# Designing a nanobody against arsenate reductase

The surface in question, on an arsenate reductase from Flavobacteriaceae, spans several β-strands, a neighbouring helix and the loops around them. All structures and binding outcomes here are computer predictions, not laboratory measurements.

Target: MRKVYYLSSCDTCKRILNDLQLPTDFELQDIKKIPISETDLDFLKSKVGNYEVLCNKRSQLYKSRNLKAQNLTENEYKQLILEHYTFLARPVIVVDEQVFVGNATKTIQVVKQYLGNV

Starting nanobody: DVQLVESGGGLVHPGGSLRLSCAASGRTFSIDAMGWFRQAPGKDREFVAAIYLDLDLTYYADSVQGRFTISRDNDKNSVYLQMNSLKPEDTAVYYCAAAEKSPRVNRAESWDYWGRGTQVTVSS

The two are predicted to dock like this:
């Protein structure tokens, strides 16, 4: 599976995707238009280890619901991400069996190196 | 529904240039990407170029990289394909395509709407 979950209203996502210039066999899914499915989310969790890593803790909903002060379980993280697209960390880049999460410069550089070797 | 109308095809000598246009009308607000495919006689329809409209992100087939440029107008209702350094191998019917869902740009089945095509002939 070669796929990216991104948000078109996110300037950082736009910059990253334009910088990466991913191969033409990648599917780019705008999570506002097509939210991540439970099946896809469970696949991502199986590769990265937990749902918390996939959660965008910088979202307005995360802040306004005071979720930082709550001790969320893994199931609660899963349900947040399925509830609203803004709870998914972005971008999420899937290259076959490898999953790369978020917009950190180091993460994007690792993606570039990985695609250069494959 | 979305309707796509291509224009700008024609006959040119090798090394020449053409600019194709594709005008979209109808429910265009739902379109995520637009692109160009081409089909030579006896061959399958092949990917040429695509643009994700909200991202301004462009993709090209290897065979046209550096020679062709896809662009769009500000209202996102029209896309263009500037074709430079044309070769006889570029001879084909060129089709405009549009997708509502995030397409895999190189797969024709990922595209929801198609124009009727415009002939491009590159001949010495």
């Amino acid at each position: 599976m070669r796929k990216v979950y991104y948000l078109s209203s996110c300037d950082t996502c736009k910059r990253i995707l334009n910088d990466l210039q991913l191969p033409t066999d990648f599917e780019l899914q705008d999570i506002k238009k097509i939210p991540i499915s439970e099946t896809d989310l469970d696949f991502l969790k199986s590769k990265v280890g937990n749902y918390e890593v996939l959660c965008n803790k910088r979202s307005q909903l995360y802040k306004s619901r005071n979720l930082k002060a709550q001790n969320l379980t893994e199931n609660e993280y899963k349900q947040l991400i399925l509830e609203h697209y803004t709870f998914l960390a972005r971008p999420v880049i899937v290259v076959d069996e490898q999953v790369f999460v978020g917009n950190a410069t180091k993460t994007i550089q690792v993606v570039k190196q990985y695609l250069g070797n494959v | 529904d979305v309707q796509l109308v291509e224009s700008g095809g024609g006959l040119v000598h090798p090394g020449g240039s053409l600019r194709l246009s594709c005008a979209a009308s109808g429910r265009t607000f739902s379109i995520d990407a637009m692109g160009w495919f081409r089909q030579a006689p006896g061959k399958d329809r092949e990917f040429v170029a695509a643009i994700y409209l909200d991202l301004d992100l462009t993709y090209y087939a290897d065979s046209v990289q550096g020679r062709f440029t896809i662009s769009r107008d500000n209202d996102k209702n029209s896309v263009y394909l500037q074709m430079n350094s044309l070769k006889p191998e570029d001879t084909a019917v060129y089709y405009c395509a549009a997708a509502e869902k995030s397409p895999r740009v190189n797969r024709a089945e990922s595209w929801d709407y198609w124009g009727r095509g415009t002939q491009v002939t590159v001949s010495s």

Residues are numbered sequentially along each chain, not by an antibody scheme. Each variant alters the nanobody and is compared with the incumbent, the best design so far.

## Variant 1

The starting design has no reliable pose, so its contacts are unknown. What follows from changing leucine 55 to serine in CDR2 and arginine 104 to histidine in CDR3?

Result: The modelled interaction gets weaker. The pose remains uncertain, leaving no contacts to explain why.

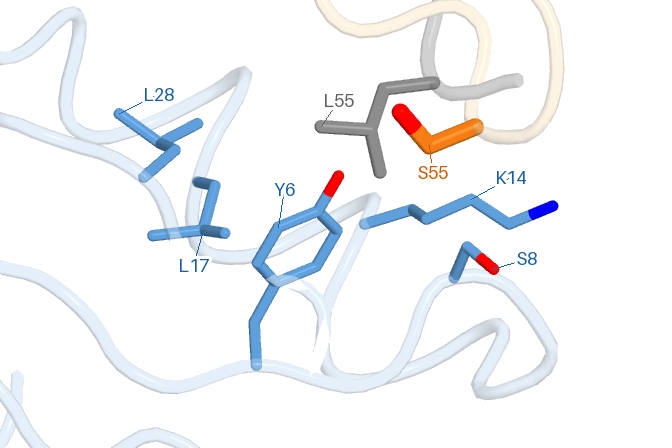
Leucine 55 to serine near target Tyr6, Lys14 and Leu17, with the old side chain gray, the new one orange and target residues blue. The close-ups each come from a single predicted structure, whose polar contacts are dashed; a bond that most other predictions lack is treated as absent in the text.

## Variant 2

Again without known contacts, how do leucine 57 to isoleucine and valine 105 to isoleucine fare?

Result: The variant comes out behind in the prediction, still without a dependable pose.

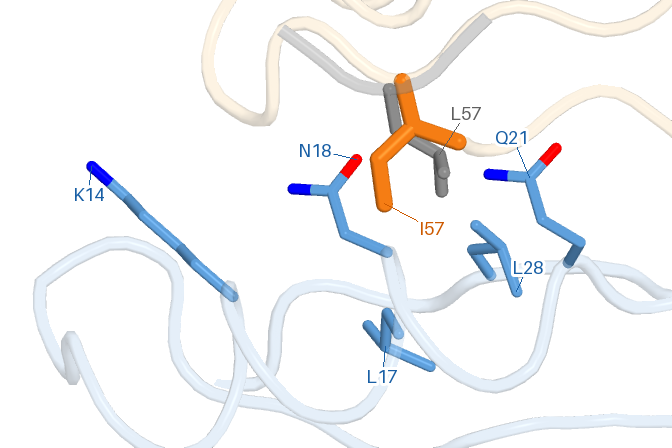
Leucine 57 to isoleucine near target Leu17, Asn18 and Gln21.

## Variant 3

What happens with tyrosine 59 to asparagine and proline 103 to glutamate, whose surroundings are equally uncertain?

Result: Predicted binding weakens, and no trustworthy pose emerges to suggest a cause.

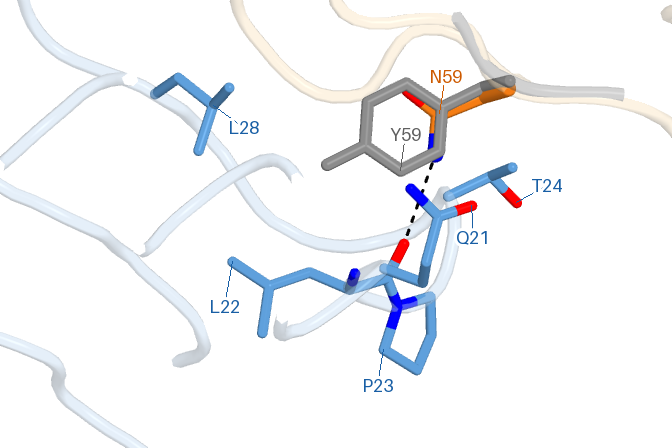
Tyrosine 59 to asparagine near target Leu22, Pro23 and Thr24.

## Variant 4

Still working from the unplaced starting design, what do aspartate 54 to glutamate and proline 103 to valine do?

Result: The modelled interaction gets stronger, and this becomes the incumbent. In a now credible pose, Glu54 rests against target Ser8 and its backbone hydrogen-bonds to target Lys14. Val103 pairs backbone to backbone with target Leu28. Unlike proline, valine has a backbone NH, which may help it join a strand, though either change could be responsible.

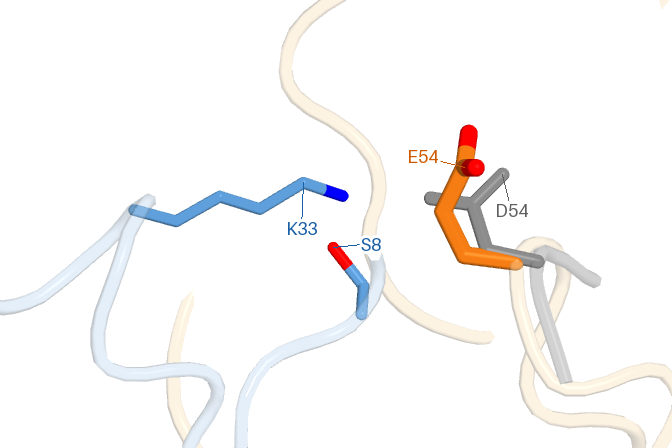
Aspartate 54 to glutamate with target Ser8 and Lys33.

## Variant 5

Lys101 lies against target Ile34, and Val105 against target Thr24. What comes of lysine 101 to leucine and valine 105 to leucine?

Result: The prediction is about level, so the incumbent stays. Both leucines keep those partners. Leu105 adds a backbone hydrogen bond with target Thr24 while Val103 loses its bond with target Leu28, possibly an even trade.

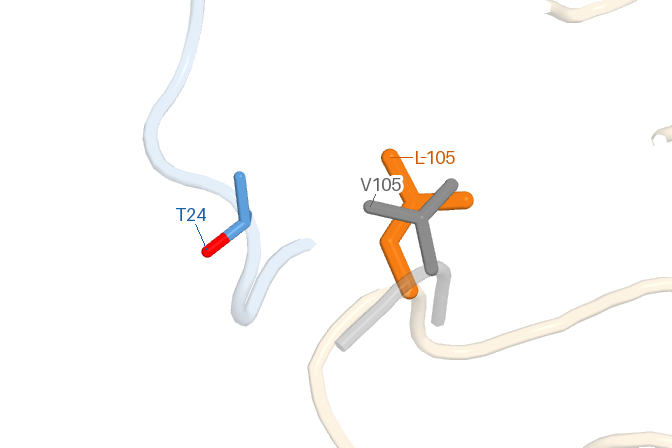
Valine 105 to leucine beside target Thr24.

## Variant 6

Asp56 grazes target Asn18, while Leu57 sits on target Leu17 and Asn18 in the helix. How do aspartate 56 to serine and leucine 57 to phenylalanine fare?

Result: The variant falls far behind in the prediction and loses its reliable pose. An aromatic ring may fit poorly against the helix, but no contacts remain to check this.

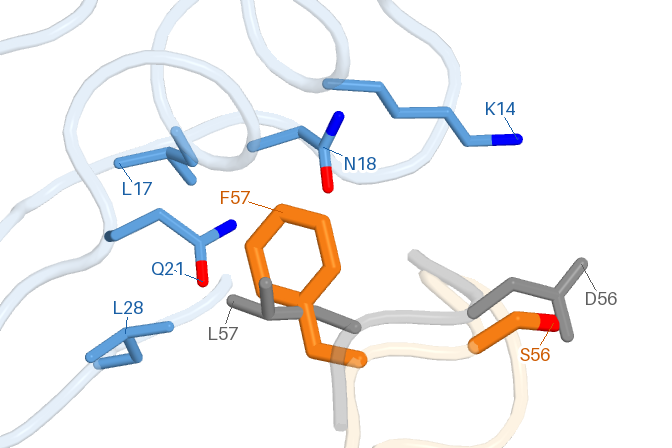
Aspartate 56 to serine and leucine 57 to phenylalanine near target Lys14, Leu17 and Asn18.

## Variant 7

Beside Leu57 on the helix, Tyr59 covers target Leu22 and Thr24 and hydrogen-bonds to the Leu22 backbone. What about leucine 57 to isoleucine with tyrosine 59 to tryptophan?

Result: The modelled interaction gets much weaker, and the pose becomes uncertain. Tryptophan lacks tyrosine's hydroxyl and isoleucine branches nearer the backbone than leucine, so either might spoil the fit.

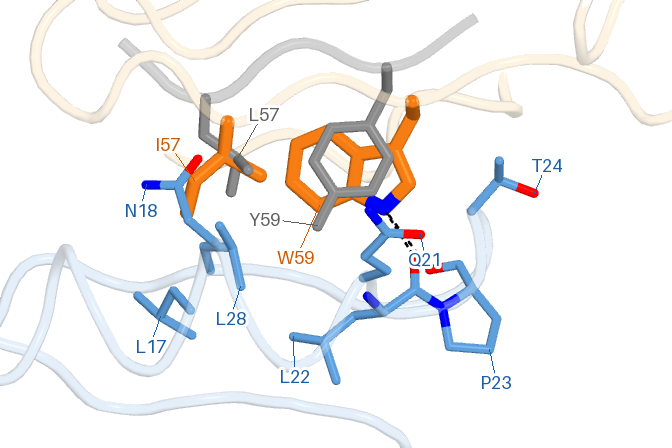
Leucine 57 to isoleucine and tyrosine 59 to tryptophan near target Leu17, Asn18, Leu22 and Thr24.

## Variant 8

Ala99 has no lasting target contact, and Lys101 leans on target Ile34. What follows from alanine 99 to glycine and lysine 101 to glycine?

Result: This variant comes out far ahead in the prediction and takes over as incumbent. Gly101 forms a backbone-to-backbone hydrogen bond with target Asp30, and Asp56 gains a salt bridge to target Lys14. Glycine's flexibility plausibly lets CDR3 settle along the strand. Gly99 makes no steady contact but could contribute indirectly.

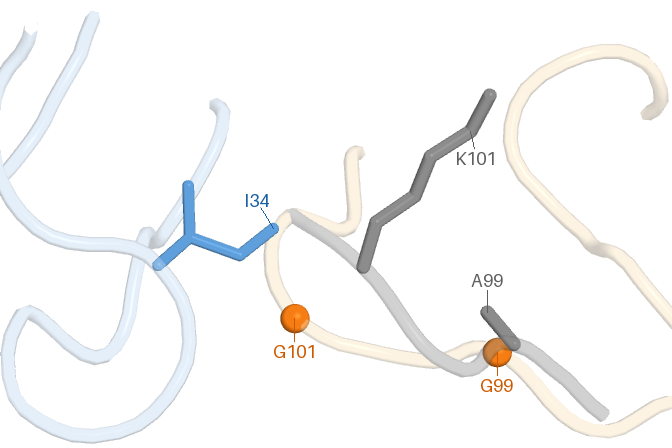
Alanine 99 to glycine and lysine 101 to glycine, with target Ile34.

## Variant 9

Tyr52 rests on target Leu28, while Ser102 hydrogen-bonds to target Glu27 and touches it and Gln29. What do tyrosine 52 to arginine and serine 102 to threonine do?

Result: Predicted binding weakens sharply. Both keep their partners, with Arg52 also bonding to the target Phe26 backbone and Thr102 reaching target Leu28. However, Leu55 loses its backbone bond to target Asn18, and Glu54 nears the like-charged target Asp30. These shifts may outweigh the gains.

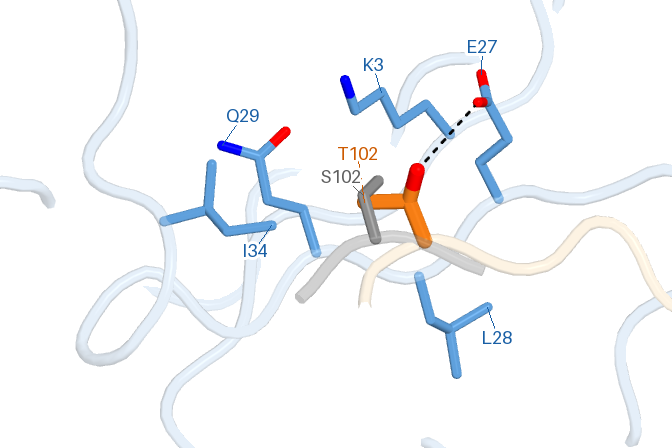
Serine 102 to threonine beside target Glu27, Leu28 and Gln29.

## Variant 10

Asp32 in CDR1 forms a salt bridge with target Lys33 but sits near the negative target Asp30. Ala108 has no steady contact. How do aspartate 32 to glutamate and alanine 108 to proline fare?

Result: The modelled interaction gets stronger, making this the incumbent. Glu32 lies against target Tyr6 and Asp30, hydrogen-bonding to Tyr6 and the Asp30 backbone. Its extra methylene seems to reach better partners, even though the Asp56 salt bridge and Leu57's contact with target Leu17 disappear. Pro108 makes no lasting contact, and its share is unknown.

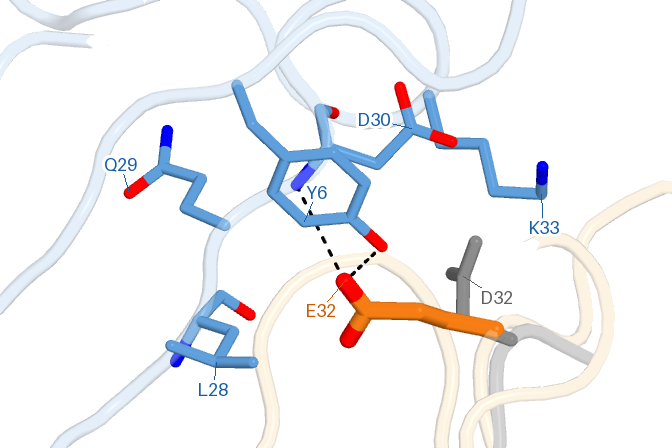
Aspartate 32 to glutamate among target Tyr6, Asp30 and Lys33.

## Variant 11

Glu32 bonds to target Tyr6 and Asp30, and Asp56 only brushes target Asn18. What happens with glutamate 32 to aspartate and aspartate 56 to glycine?

Result: The variant lands far behind in the prediction. Asp32 returns to target Lys33 and the like charge of Asp30, while Gly56 still brushes Asn18. The salt bridge appears a poor substitute for glutamate's hydrogen bonds.

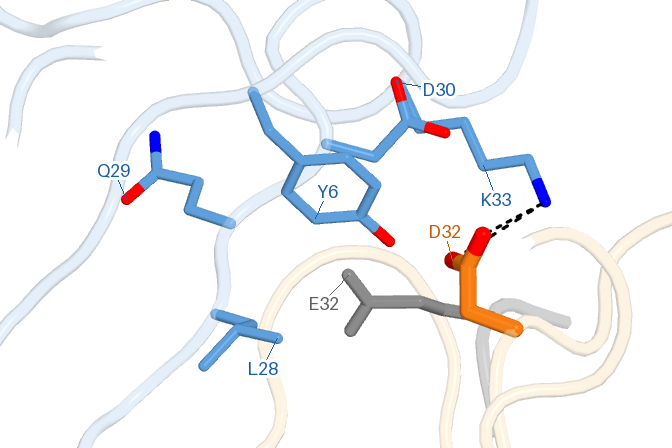
Glutamate 32 to aspartate among target Tyr6, Asp30 and Lys33.

## Variant 12

Phe29 skims target Lys33, as Asp56 does target Asn18. What comes of phenylalanine 29 to serine with aspartate 56 to glycine?

Result: The modelled interaction is essentially unchanged, and the incumbent stays. The Ser29 backbone bonds to target Lys33, while Glu32 loses its packing against target Asp30. Since Gly56 is tolerated here, position 32 probably caused the loss in variant 11.

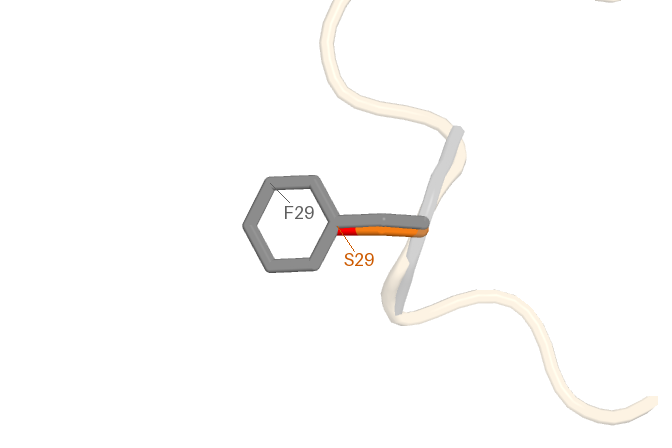
Phenylalanine 29 to serine, with no target residue close enough to draw.

## Variant 13

Phe29 and Ile31 each make only glancing contact with target Lys33. How do phenylalanine 29 to serine and isoleucine 31 to threonine fare?

Result: Predicted binding becomes much weaker. The Thr31 backbone bonds to target Lys33 and Glu32 shifts toward that lysine, while Glu32 and Gly101 both lose their bonds to the target Asp30 backbone. Ser29 was tolerated before, so Thr31 is the likelier cause, perhaps by reshaping CDR1.

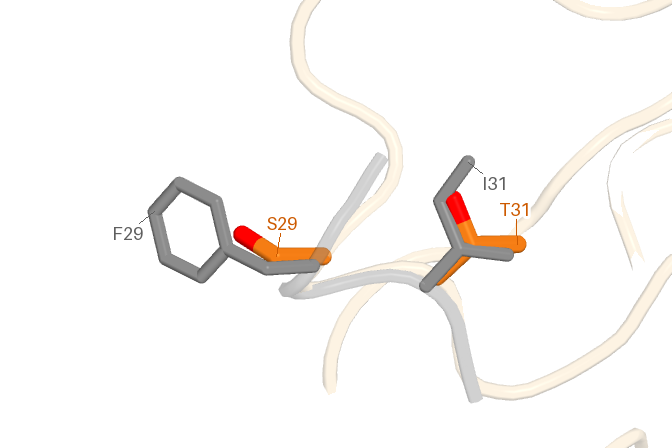
Phenylalanine 29 to serine and isoleucine 31 to threonine, with no target residue close enough to draw.

## Variant 14

Gly101 pairs with the target Asp30 backbone, and Ser102 bonds to target Glu27 and touches Gln29. What follows from glycine 101 to histidine and serine 102 to asparagine?

Result: The modelled interaction gets far weaker. His101 touches target Ile34 instead, and Asn102 meets Glu27 without a hydrogen bond. Glu32 also loses its bonds to target Tyr6 and Asp30, suggesting that added bulk here unsettles CDR1 too.

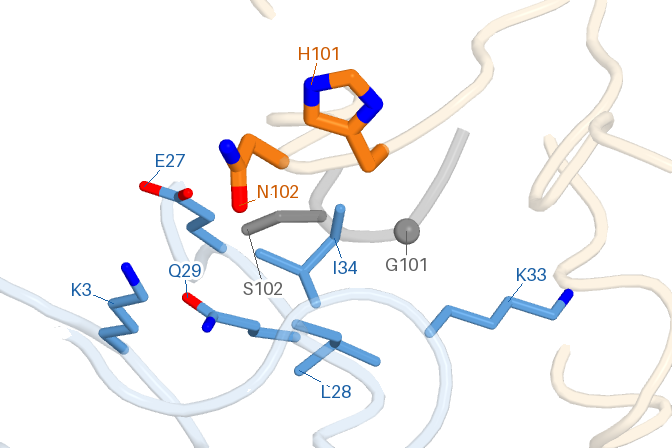
Glycine 101 to histidine and serine 102 to asparagine near target Glu27, Gln29 and Ile34.

## Variant 15

With Phe29 skimming target Lys33 and Ser102 bonded to target Glu27, what do phenylalanine 29 to methionine and serine 102 to tyrosine do?

Result: The variant trails badly in the prediction, with no dependable pose. Tyrosine may be too large beside the strand, though the changes cannot be separated.

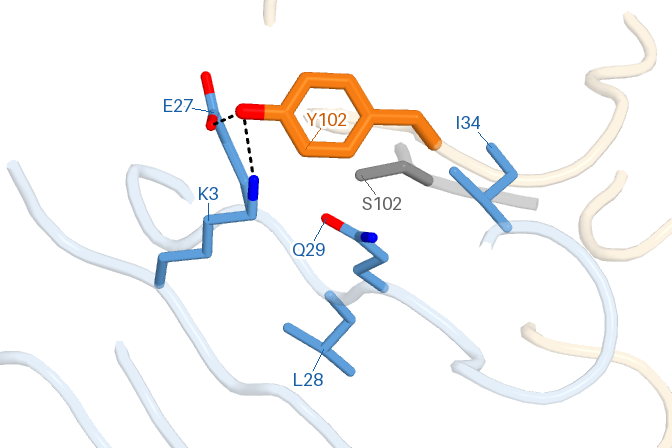
Serine 102 to tyrosine near target Glu27, Leu28 and Gln29.

## Variant 16

Tyr52 lies on target Leu28, and Gly101 bonds with target Asp30. How do tyrosine 52 to tryptophan and glycine 101 to lysine fare?

Result: Predicted binding drops steeply. Trp52 keeps Leu28 and bonds to target Tyr6, but Lys101 trades the backbone bond for contact with target Ile34. Glu32 loses its own Asp30 bond and turns to target Lys33. Either larger side chain could be displacing it.

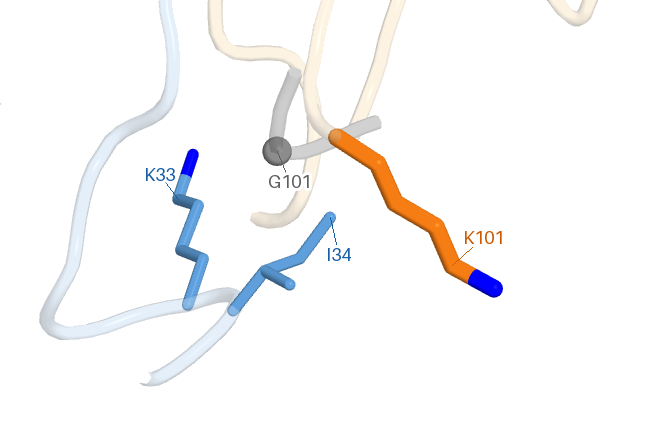
Glycine 101 to lysine near target Lys33 and Ile34.

## Variant 17

Gly101 and Ser102 bond to target Asp30 and Glu27, respectively. What happens with glycine 101 to valine and serine 102 to glycine?

Result: The modelled interaction gets much weaker. Val101 touches target Gln29 and Ile34 without the Asp30 bond, while Gly102 bonds to Glu27 through its backbone. Val103 loses its bond with target Leu28, and Arg104 its hold on target Phe26 and the Asp25 backbone. CDR3 seems to peel away from the strand.

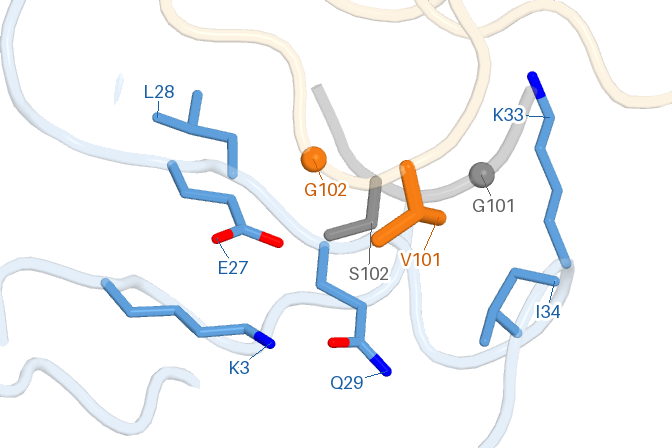
Glycine 101 to valine and serine 102 to glycine near target Glu27, Gln29 and Ile34.

## What this target wants

The best design is variant 10, which carries the changes from variants 4, 8 and 10. It has a confidently modelled interface and is far ahead of the start in the prediction.

Final nanobody: DVQLVESGGGLVHPGGSLRLSCAASGRTFSIEAMGWFRQAPGKDREFVAAIYLELDLTYYADSVQGRFTISRDNDKNSVYLQMNSLKPEDTAVYYCAAGEGSVRVNRPESWDYWGRGTQVTVSS

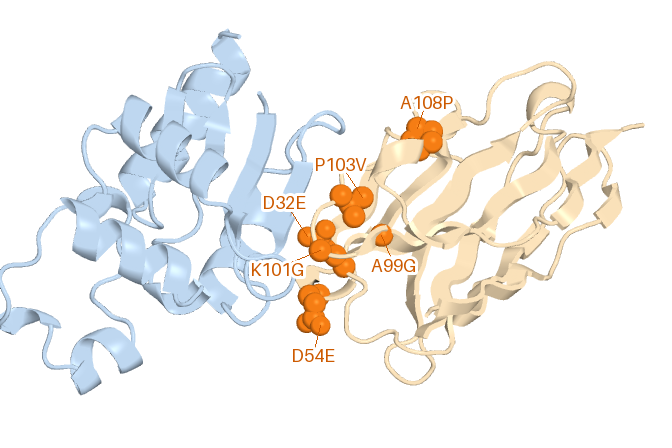
The final complex, with the target pale blue, the nanobody pale orange and side chains that differ from the start as orange spheres.

The predictions favor a CDR3 that runs along the target's strand, with Gly101 and Val103 pairing with the backbones of target Asp30 and Leu28. Between them, small, polar Ser102 bonds to target Glu27. Arg104 holds target Asp25 through Glu27, and Val105 and Asn106 cover target Thr24.

In CDR1, they favor glutamate at 32, long enough to reach target Tyr6 and the Asp30 backbone, with Ile31 retained. In CDR2, Glu54 meets target Ser8, leucines 55 and 57 lie against the helix, and tyrosines 52 and 59 cover target Leu28 and Leu22. Positions 29 and 56 appear more forgiving.

The predictions disfavor aspartate at 32, proline at 103, any side chain tried at 101, and bulkier residues at 52, 57, 59 or 102. Because changes came in pairs, these preferences are inferences. Overall, contacts with target Lys33 or Ile34 appear to be a poor exchange for hydrogen bonds to the strand.